# Side-chain choices in a minibinder for aspartate kinase

The target is aspartate kinase from Bacillota.

Target sequence: MNSPISQITTEENVTLITLDNIPANTQDIARIFSAIGKSGVNIDMISQTSPYKGSVNISFSLQDEDLFTVLKTLKSFKADYEDLRIDINSNNVKISLFGEGMKTTPGTAAKTMELLAQNDIDIQLITTSEVDISYLISAADKDKAVKCFKEYFNI

Starting binder sequence: SPPTPKQEEARKKRLLVVLRQEYAARLRARGEEPEPYEQPGAPFPLTVDDEVWALLERIAAEVRAEN

Predicted structure:
């Protein structure tokens, strides 16, 4: 029986950005992310809440070194979105777990979450596909997280 | 005018240093201390308010004046 996870990769120096109180419509969201894209910043791990009282919150990750550029870009939206709040959290690591075996092994994401919980590792953001699970966690927890995954999945 | 590649790199590096200092200052204002080894692996969560916007503008101006 093949392990559902065959590869673990890490990306250091990751910043989490959370935009609070964005109008819940695609045009406003697209306008903001188009501006970030035009600034030359690569963003990753995008997550959006369900609309609540006409607003959404959106979180995304980027490299620490791109923070100045993204904040400069976001500042131009202050006048347009008076209720916009921006939270940053830098010095994180992205851990990506990849495996074709996930397609045929249900519950892989739940197991990896359980492993992190057993090691007292807080998760800041999760993204998943059929063959990939990515976690954003504090860089302080990187070695412990990688070790528990490697041991359990025999990598 | 847009910043040069050298100015842009300097702004990126300076911002991270300044934001860590701002986080530490906010903790101390609450009677707390940052972790002794906050650089390795310690997060520094910040709400971007008028003080952070002012830091951003100051860095842009200082880097431009230096070059």
């Amino acid at each position: 029986m093949n392990s559902p996870i065959s590869q673990i990769t890490t990306e250091e120096n990751v910043t989490l950005i959370t935009l609070d109180n964005i109008p819940a419509n695609t045009q406003d969201i697209a306008r903001i992310f188009s501006a970030i894209g035009k600034s030359g910043v690569n963003i990753d791990m995008i997550s959006q809440t369900s609309p609540y009282k006409g607003s959404v919150n959106i979180s995304f990750s980027l490299q620490d070194e791109d923070l100045f550029t993204v904040l400069k870009t976001l500042k131009s939206f202050k006048a347009d979105y008076e209720d916009l709040r921006i939270d940053i959290n830098s010095n994180n690591v992205k851990i990506s777990l990849f495996g074709e075996g996930m397609k045929t092994t249900p519950g892989t994401a739940a197991k990896t979450m359980e492993l992190l919980a057993q090691n007292d590792i807080d998760i800041q953001l999760i993204t998943t596909s059929e063959v990939d699970i990515s976690y954003l966690i504090s860089a302080a927890d990187k070695d412990k997280a990688v070790k528990c995954f490697k041991e359990y999945f025999n990598i | 005018s847009p910043p040069t590649p050298k100015q842009e790199e300097a702004r990126k590096k300076r911002l991270l240093v300044v934001l860590r200092q701002e986080y530490a200052a906010r903790l101390r204002a609450r009677g707390e201390e940052p972790e002794p080894y906050e650089q390795p692996g310690a997060p520094f969560p910040l709400t971007v308010d008028d003080e952070v916007w002012a830091l951003l503008e100051r860095i842009a101006a200082e880097v431009r004046a230096e070059n």

All structures and binding changes described here are computed predictions, not laboratory observations.

## The binder's strand and its two helices

We begin with Leu46→Arg in the binder's strand. Leu46 rests against target Ile88, and their backbones share a hydrogen bond. The predicted verdict on binding: much worsened. The model cannot place this variant reliably, probably because a long, charged side chain suits this nonpolar spot poorly. The parent sequence, meaning the best design so far, remains the starting one.

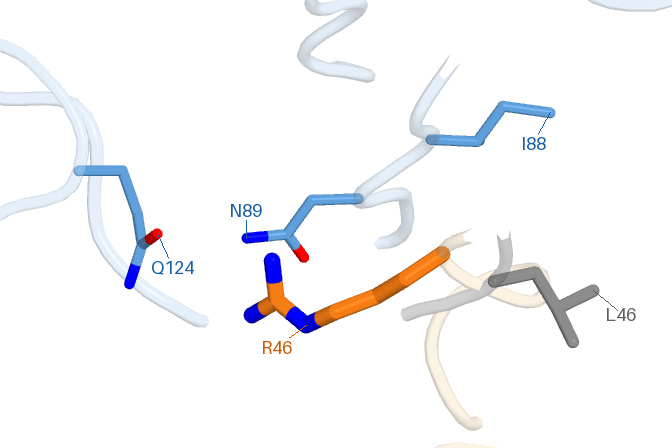
Binder Leu46→Arg with target Ile88, Asn89 and Gln124; close-ups show the old side chain in gray, the new one in orange and target residues in blue. Only one of the repeated predictions is pictured each time, with dashes for its possible hydrogen bonds; the text goes by what most predictions agree on, which may be fewer bonds.

Two replacements are made in the binder's second helix: Glu57→Asp and Ala60→Glu. Glu57 forms a salt bridge with target Lys75, while Ala60 only grazes target Phe68. The computed outcome is an improvement, and both enter the parent sequence. Asp57 keeps the bridge, Glu60 lies against Phe68 and pairs with target Lys72, and binder Leu19 now meets target Ile88. The added charge pair is a plausible cause, though neither replacement is tested alone.

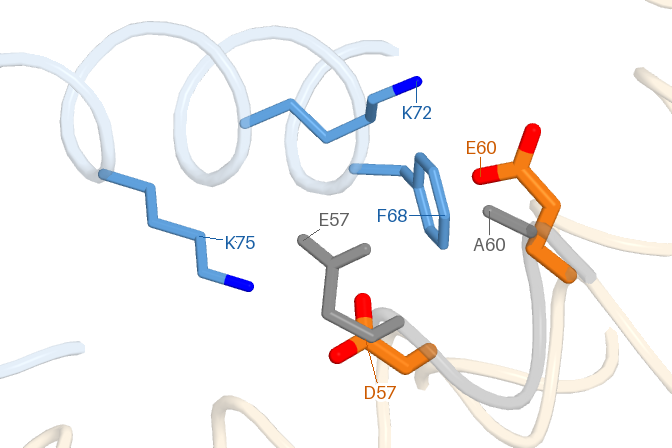
Binder Ala60→Glu and Glu57→Asp with target Phe68, Lys72 and Lys75.

The next variant combines Leu16→Arg and Phe44→His. Binder Leu16 touches target Asp64, while binder Phe44 lies against target Ser90 and Asn91 and makes a backbone hydrogen bond to Asn89. If tested, the pair should come out about level with the parent sequence, which is retained. Arg16 hardly reaches Asp64, and His44 keeps the Asn89 bond and adds one to Asn91. Polar bonding may compensate for lost packing, or the replacements may offset each other.

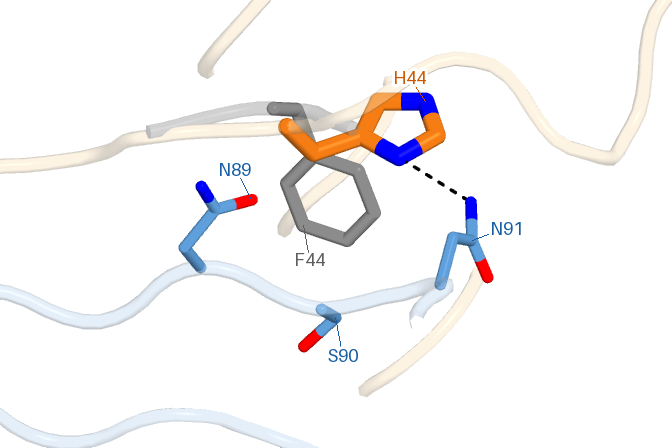
Binder Phe44→His with target Asn89, Ser90 and Asn91.

Trp53→Gln replaces a binder ring that spreads across target Leu71, Lys75, Lys78 and Ile86. In this variant, modelled binding is weaker than in the parent sequence, so Trp53 stays. Gln53 touches Lys75 and hydrogen-bonds to Lys78 but leaves Leu71 and Ile86. Elsewhere, binder Val48 gains a backbone hydrogen bond to Lys78, and binder Gly41 loses one to target Ala140. The new polar contacts apparently cannot replace a broad nonpolar surface.

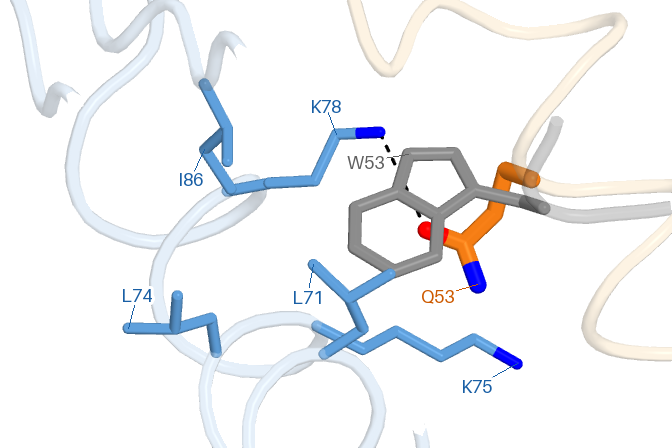
Binder Trp53→Gln with target Leu71, Leu74, Lys75, Lys78 and Ile86.

## The first helix and the strand pairing

Leu19→Tyr and Thr47→Leu come together. Binder Leu19 contacts target Ile88, while binder Thr47 leans on target Arg85 and hydrogen-bonds to both it and Asp87. Per the model, binding moves sharply downward, and neither replacement is kept. There is no dependable complex to inspect. Tyrosine could crowd the interface, and leucine lacks threonine's hydrogen-bonding hydroxyl, but the effects cannot be separated.

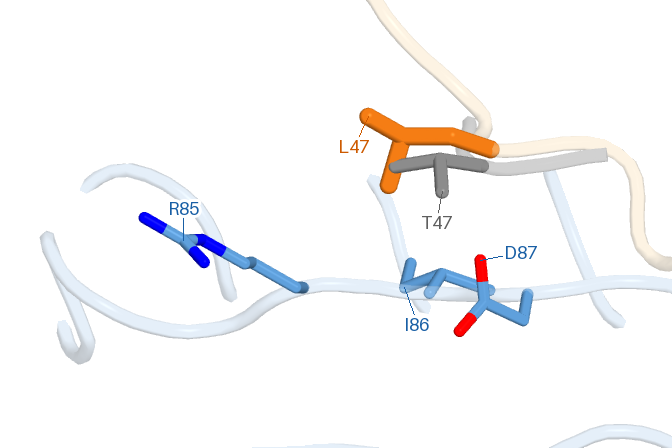
Binder Thr47→Leu with target Arg85, Ile86 and Asp87.

Lys12→Arg alters a residue in the binder's first helix that touches target Glu65 and forms a salt bridge with it. The change seems to do little to predicted binding, and Lys12 remains. Arg12 touches Glu65 without the bridge, while target Asn89 gains a contact with binder Pro45 and loses its backbone hydrogen bond with binder Phe44. This particular bridge may contribute little.

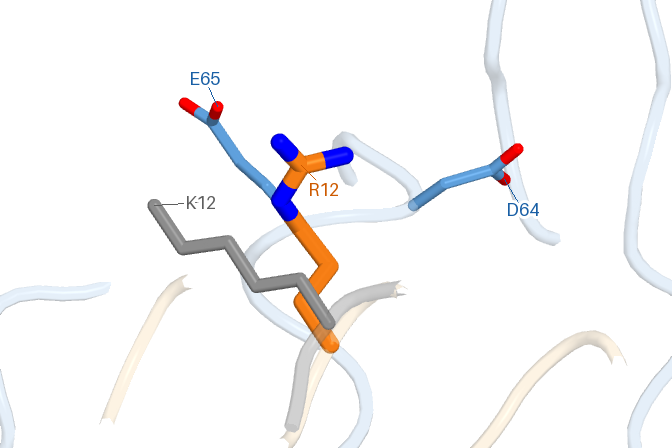
Binder Lys12→Arg with target Asp64 and Glu65.

Leu46→Ala shortens the binder side chain lying against target Ile88. The computed verdict: binding is much worsened, and the parent sequence stands. No trustworthy binding arrangement emerges. Since alanine is uncharged, unwanted charge cannot be the whole explanation at this position; leucine's nonpolar bulk probably matters too.

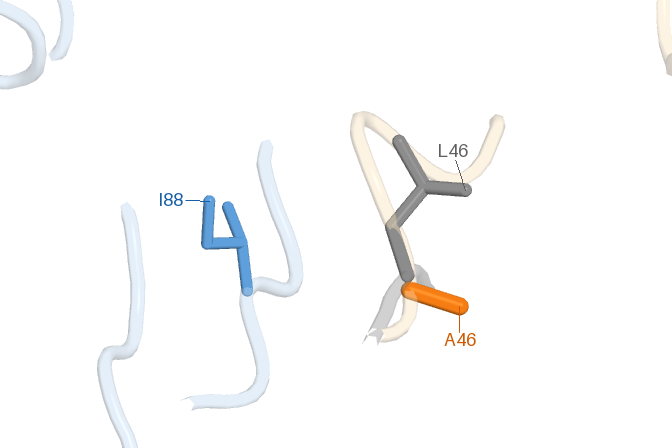
Binder Leu46→Ala with target Ile88.

Another replacement is made in the binder at the same contact with target Ile88: Leu46→Glu. The predicted outcome is a steep decline, again with no reliable placement, so leucine stays. Arginine, alanine and glutamate all have the backbone groups needed to pair with Ile88. Their shared result suggests that leucine's side chain helps hold the strand in position, against the target or within the binder's own fold.

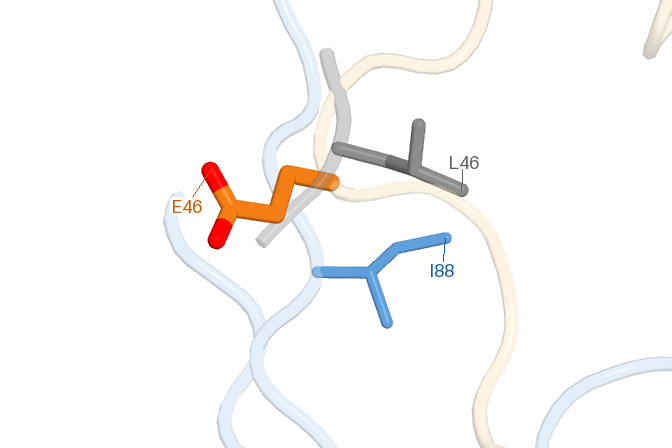
Binder Leu46→Glu with target Ile88.

## Around target Phe68 and Asn89

Phe44→His is now paired with Glu60→Tyr. Binder Phe44 contacts target Asn89, Ser90 and Asn91, while binder Glu60 touches target Phe68 and bridges to Lys72. This variant is expected to come out behind the parent sequence and is set aside. His44 retains only packing against Asn91, and Tyr60 merely brushes Phe68, with no salt bridge. Binder Pro43 also leaves target Ser138, and binder Arg11 is no longer near Lys72. Because His44 appears in an earlier, level variant, losing Glu60 is the likelier cause, though this is not isolated.

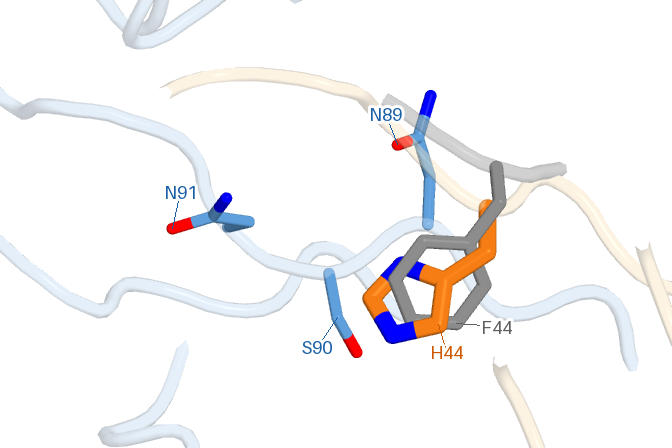
Binder Phe44→His with target Asn89, Ser90 and Asn91.

Pro45→Glu changes a binder strand residue in only faint contact with target Ile88 and Asn89. In this variant, predicted binding is stronger, and Glu45 joins the parent sequence. It settles against Asn89, while binder Phe44 gains packing on Ile88 and a backbone pairing with target Ser90, and binder Trp53 reaches target Leu74. Binder Leu19 loosens from Ile88, and binder Gly41 loses hydrogen bonds to target Ser138 and Ala140. Proline restricts backbone shape, so removing it may let the strand align better.

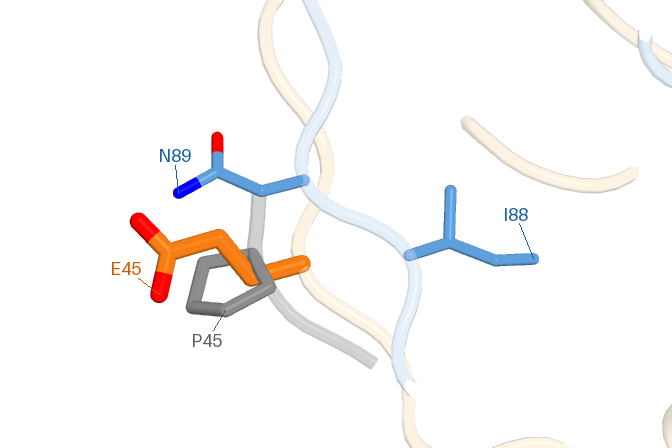
Binder Pro45→Glu with target Ile88 and Asn89.

Arg11→Ala trims a binder side chain that rests on target Phe68, close to the positively charged Lys72. Per the model, binding moves upward, and Ala11 is carried forward. Alanine still touches Phe68, although binder Lys12 stops packing against target Glu65. The likely benefit is relief of repulsion between positive charges while the nonpolar contact survives.

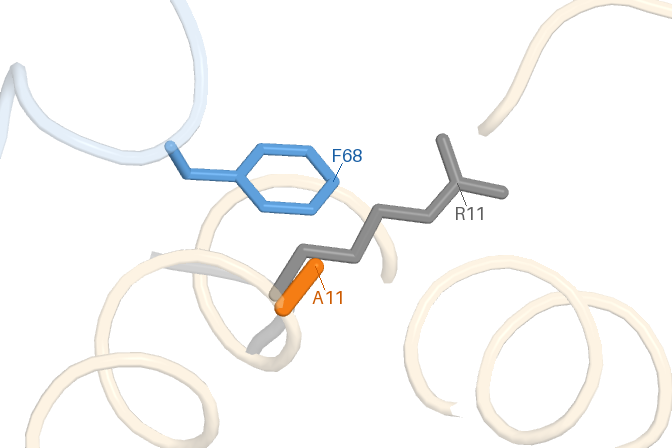
Binder Arg11→Ala with target Phe68.

Phe44→Leu is combined with Asp57→Val. Binder Phe44 now lies against target Leu67, Ile88 and Ser90, with backbone hydrogen bonding to Ser90, and binder Asp57 bridges to target Lys75. The changes seem to hurt predicted binding, and both are dropped. Leu44 stays with Ser90 but leaves Leu67 and Ile88. Val57 scarcely meets Lys75, though binder Glu60 gains packing on target Lys72. Reduced nonpolar contact, the missing salt bridge or both could be responsible.

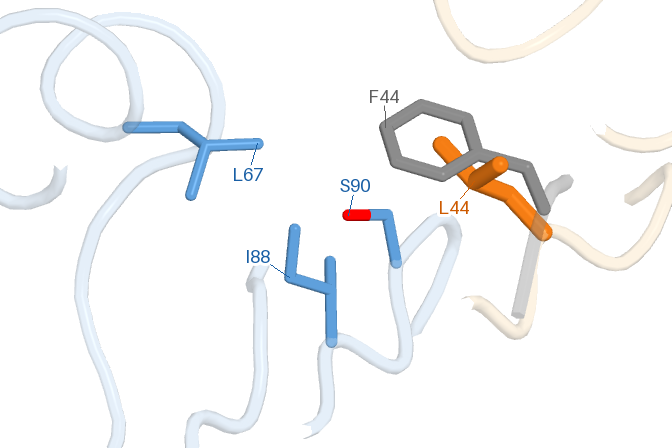
Binder Phe44→Leu with target Leu67, Ile88 and Ser90.

Glu45→Pro and Ile59→Val alter binder residues that touch lightly in the current parent sequence, Glu45 at target Ile88 and Asn89, and Ile59 at target Phe68. The modelled verdict: binding is worsened, and neither is kept. Pro45 rests on Asn89, and Val59 still skims Phe68. Binder Lys12, Ala42 and Leu46 gain contacts, but binder Phe44 loses its packing on target Leu67 and Ile88 and a hydrogen bond to Ser90. This fits proline displacing its neighbor, although Val59 may contribute.

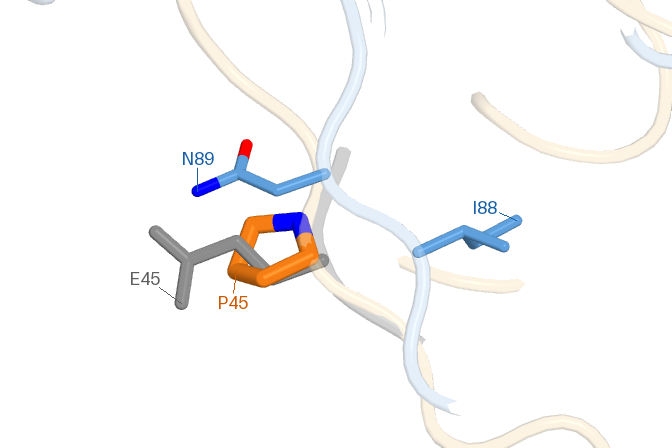
Binder Glu45→Pro with target Ile88 and Asn89.

Leu19→Glu puts a charge where the binder's first helix just reaches target Leu67 and Ile88. If tested, it should come out far behind the parent sequence, so Leu19 remains. The model finds no convincing complex, and leucine's slight target contacts do not explain so large an effect. Leu19 may support the binder's fold, or its nonpolar surroundings may reject polar groups. Either would also fit the earlier variant containing Tyr19.

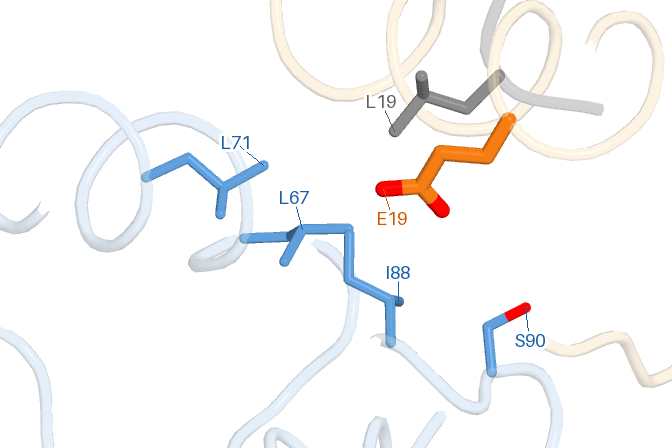
Binder Leu19→Glu with target Leu67, Leu71, Ile88 and Ser90.

## The binder's loops and strand

Pro3→Leu and Pro34→Ala replace binder loop residues with no consistent target contact. In this variant, computed binding is stronger, and both enter the parent sequence. Leu3 reaches target Phe68, Ala34 still has no settled contact, and binder Leu16 gains packing on target Leu67. Extra nonpolar cover around Phe68 is a reasonable explanation, but an indirect effect of Ala34 cannot be excluded.

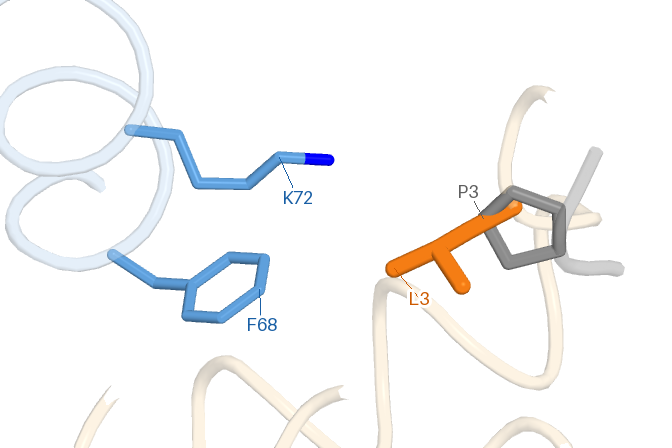
Binder Pro3→Leu with target Phe68 and Lys72.

Glu35→Thr accompanies Glu45→Val. Binder Glu35 sits in a loop without a lasting target contact, while binder Glu45 rests on target Asn89. Per the model, binding moves neither clearly up nor down, and the parent sequence is retained. Thr35 finds no regular partner, and Val45 keeps the Asn89 contact. This suggests that the earlier gain at position 45 owes more to removing proline than to adding charge.

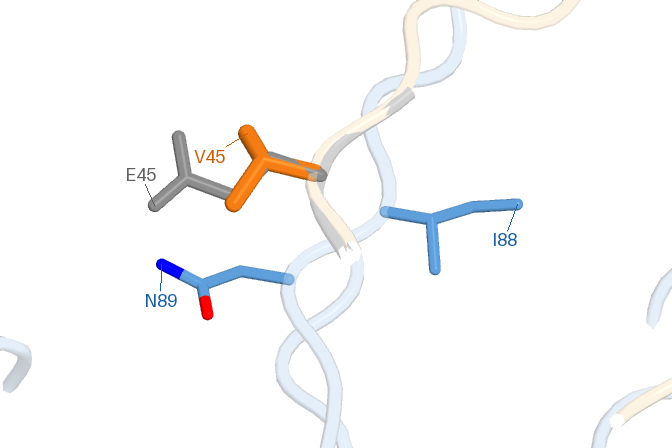
Binder Glu45→Val with target Ile88 and Asn89.

## The interface as a whole

The best design carries Pro3→Leu, Arg11→Ala, Pro34→Ala, Pro45→Glu, Glu57→Asp and Ala60→Glu, and is predicted to bind far better than the start.

Its sequence is: SPLTPKQEEAAKKRLLVVLRQEYAARLRARGEEAEPYEQPGAPFELTVDDEVWALLDRIEAEVRAEN

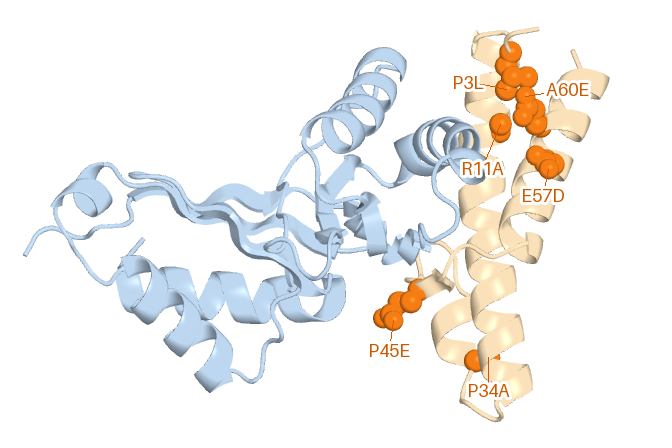
The whole final complex, with the target in pale blue, the binder in pale orange and side chains that differ from the start as orange spheres.

The predictions favor a binder whose backbone pairs with target Ser90, Ile88 and Ile86 through its own Phe44, Leu46 and Val48. Leucine is strongly preferred at 46 over small or charged residues. Phenylalanine suits 44, although its alternatives appear only alongside other replacements. Position 45 accepts glutamate or valine, with proline best avoided, and Thr47 is worth keeping for its hydrogen bond to target Asp87.

Against the target's helix, the predictions favor nonpolar cover: a large aromatic at binder position 53, and binder Leu3, Ala11, Leu15 and Leu56 around target Phe68. They also favor leucine at binder position 19, despite its sparse contacts. Acidic residues at binder positions 57 and 60 complement target Lys75 and Lys72, though that evidence comes from paired replacements. On the binder, the model disfavors a positive charge at 11, a negative charge at 19 and a smaller, polar side chain in place of Trp53.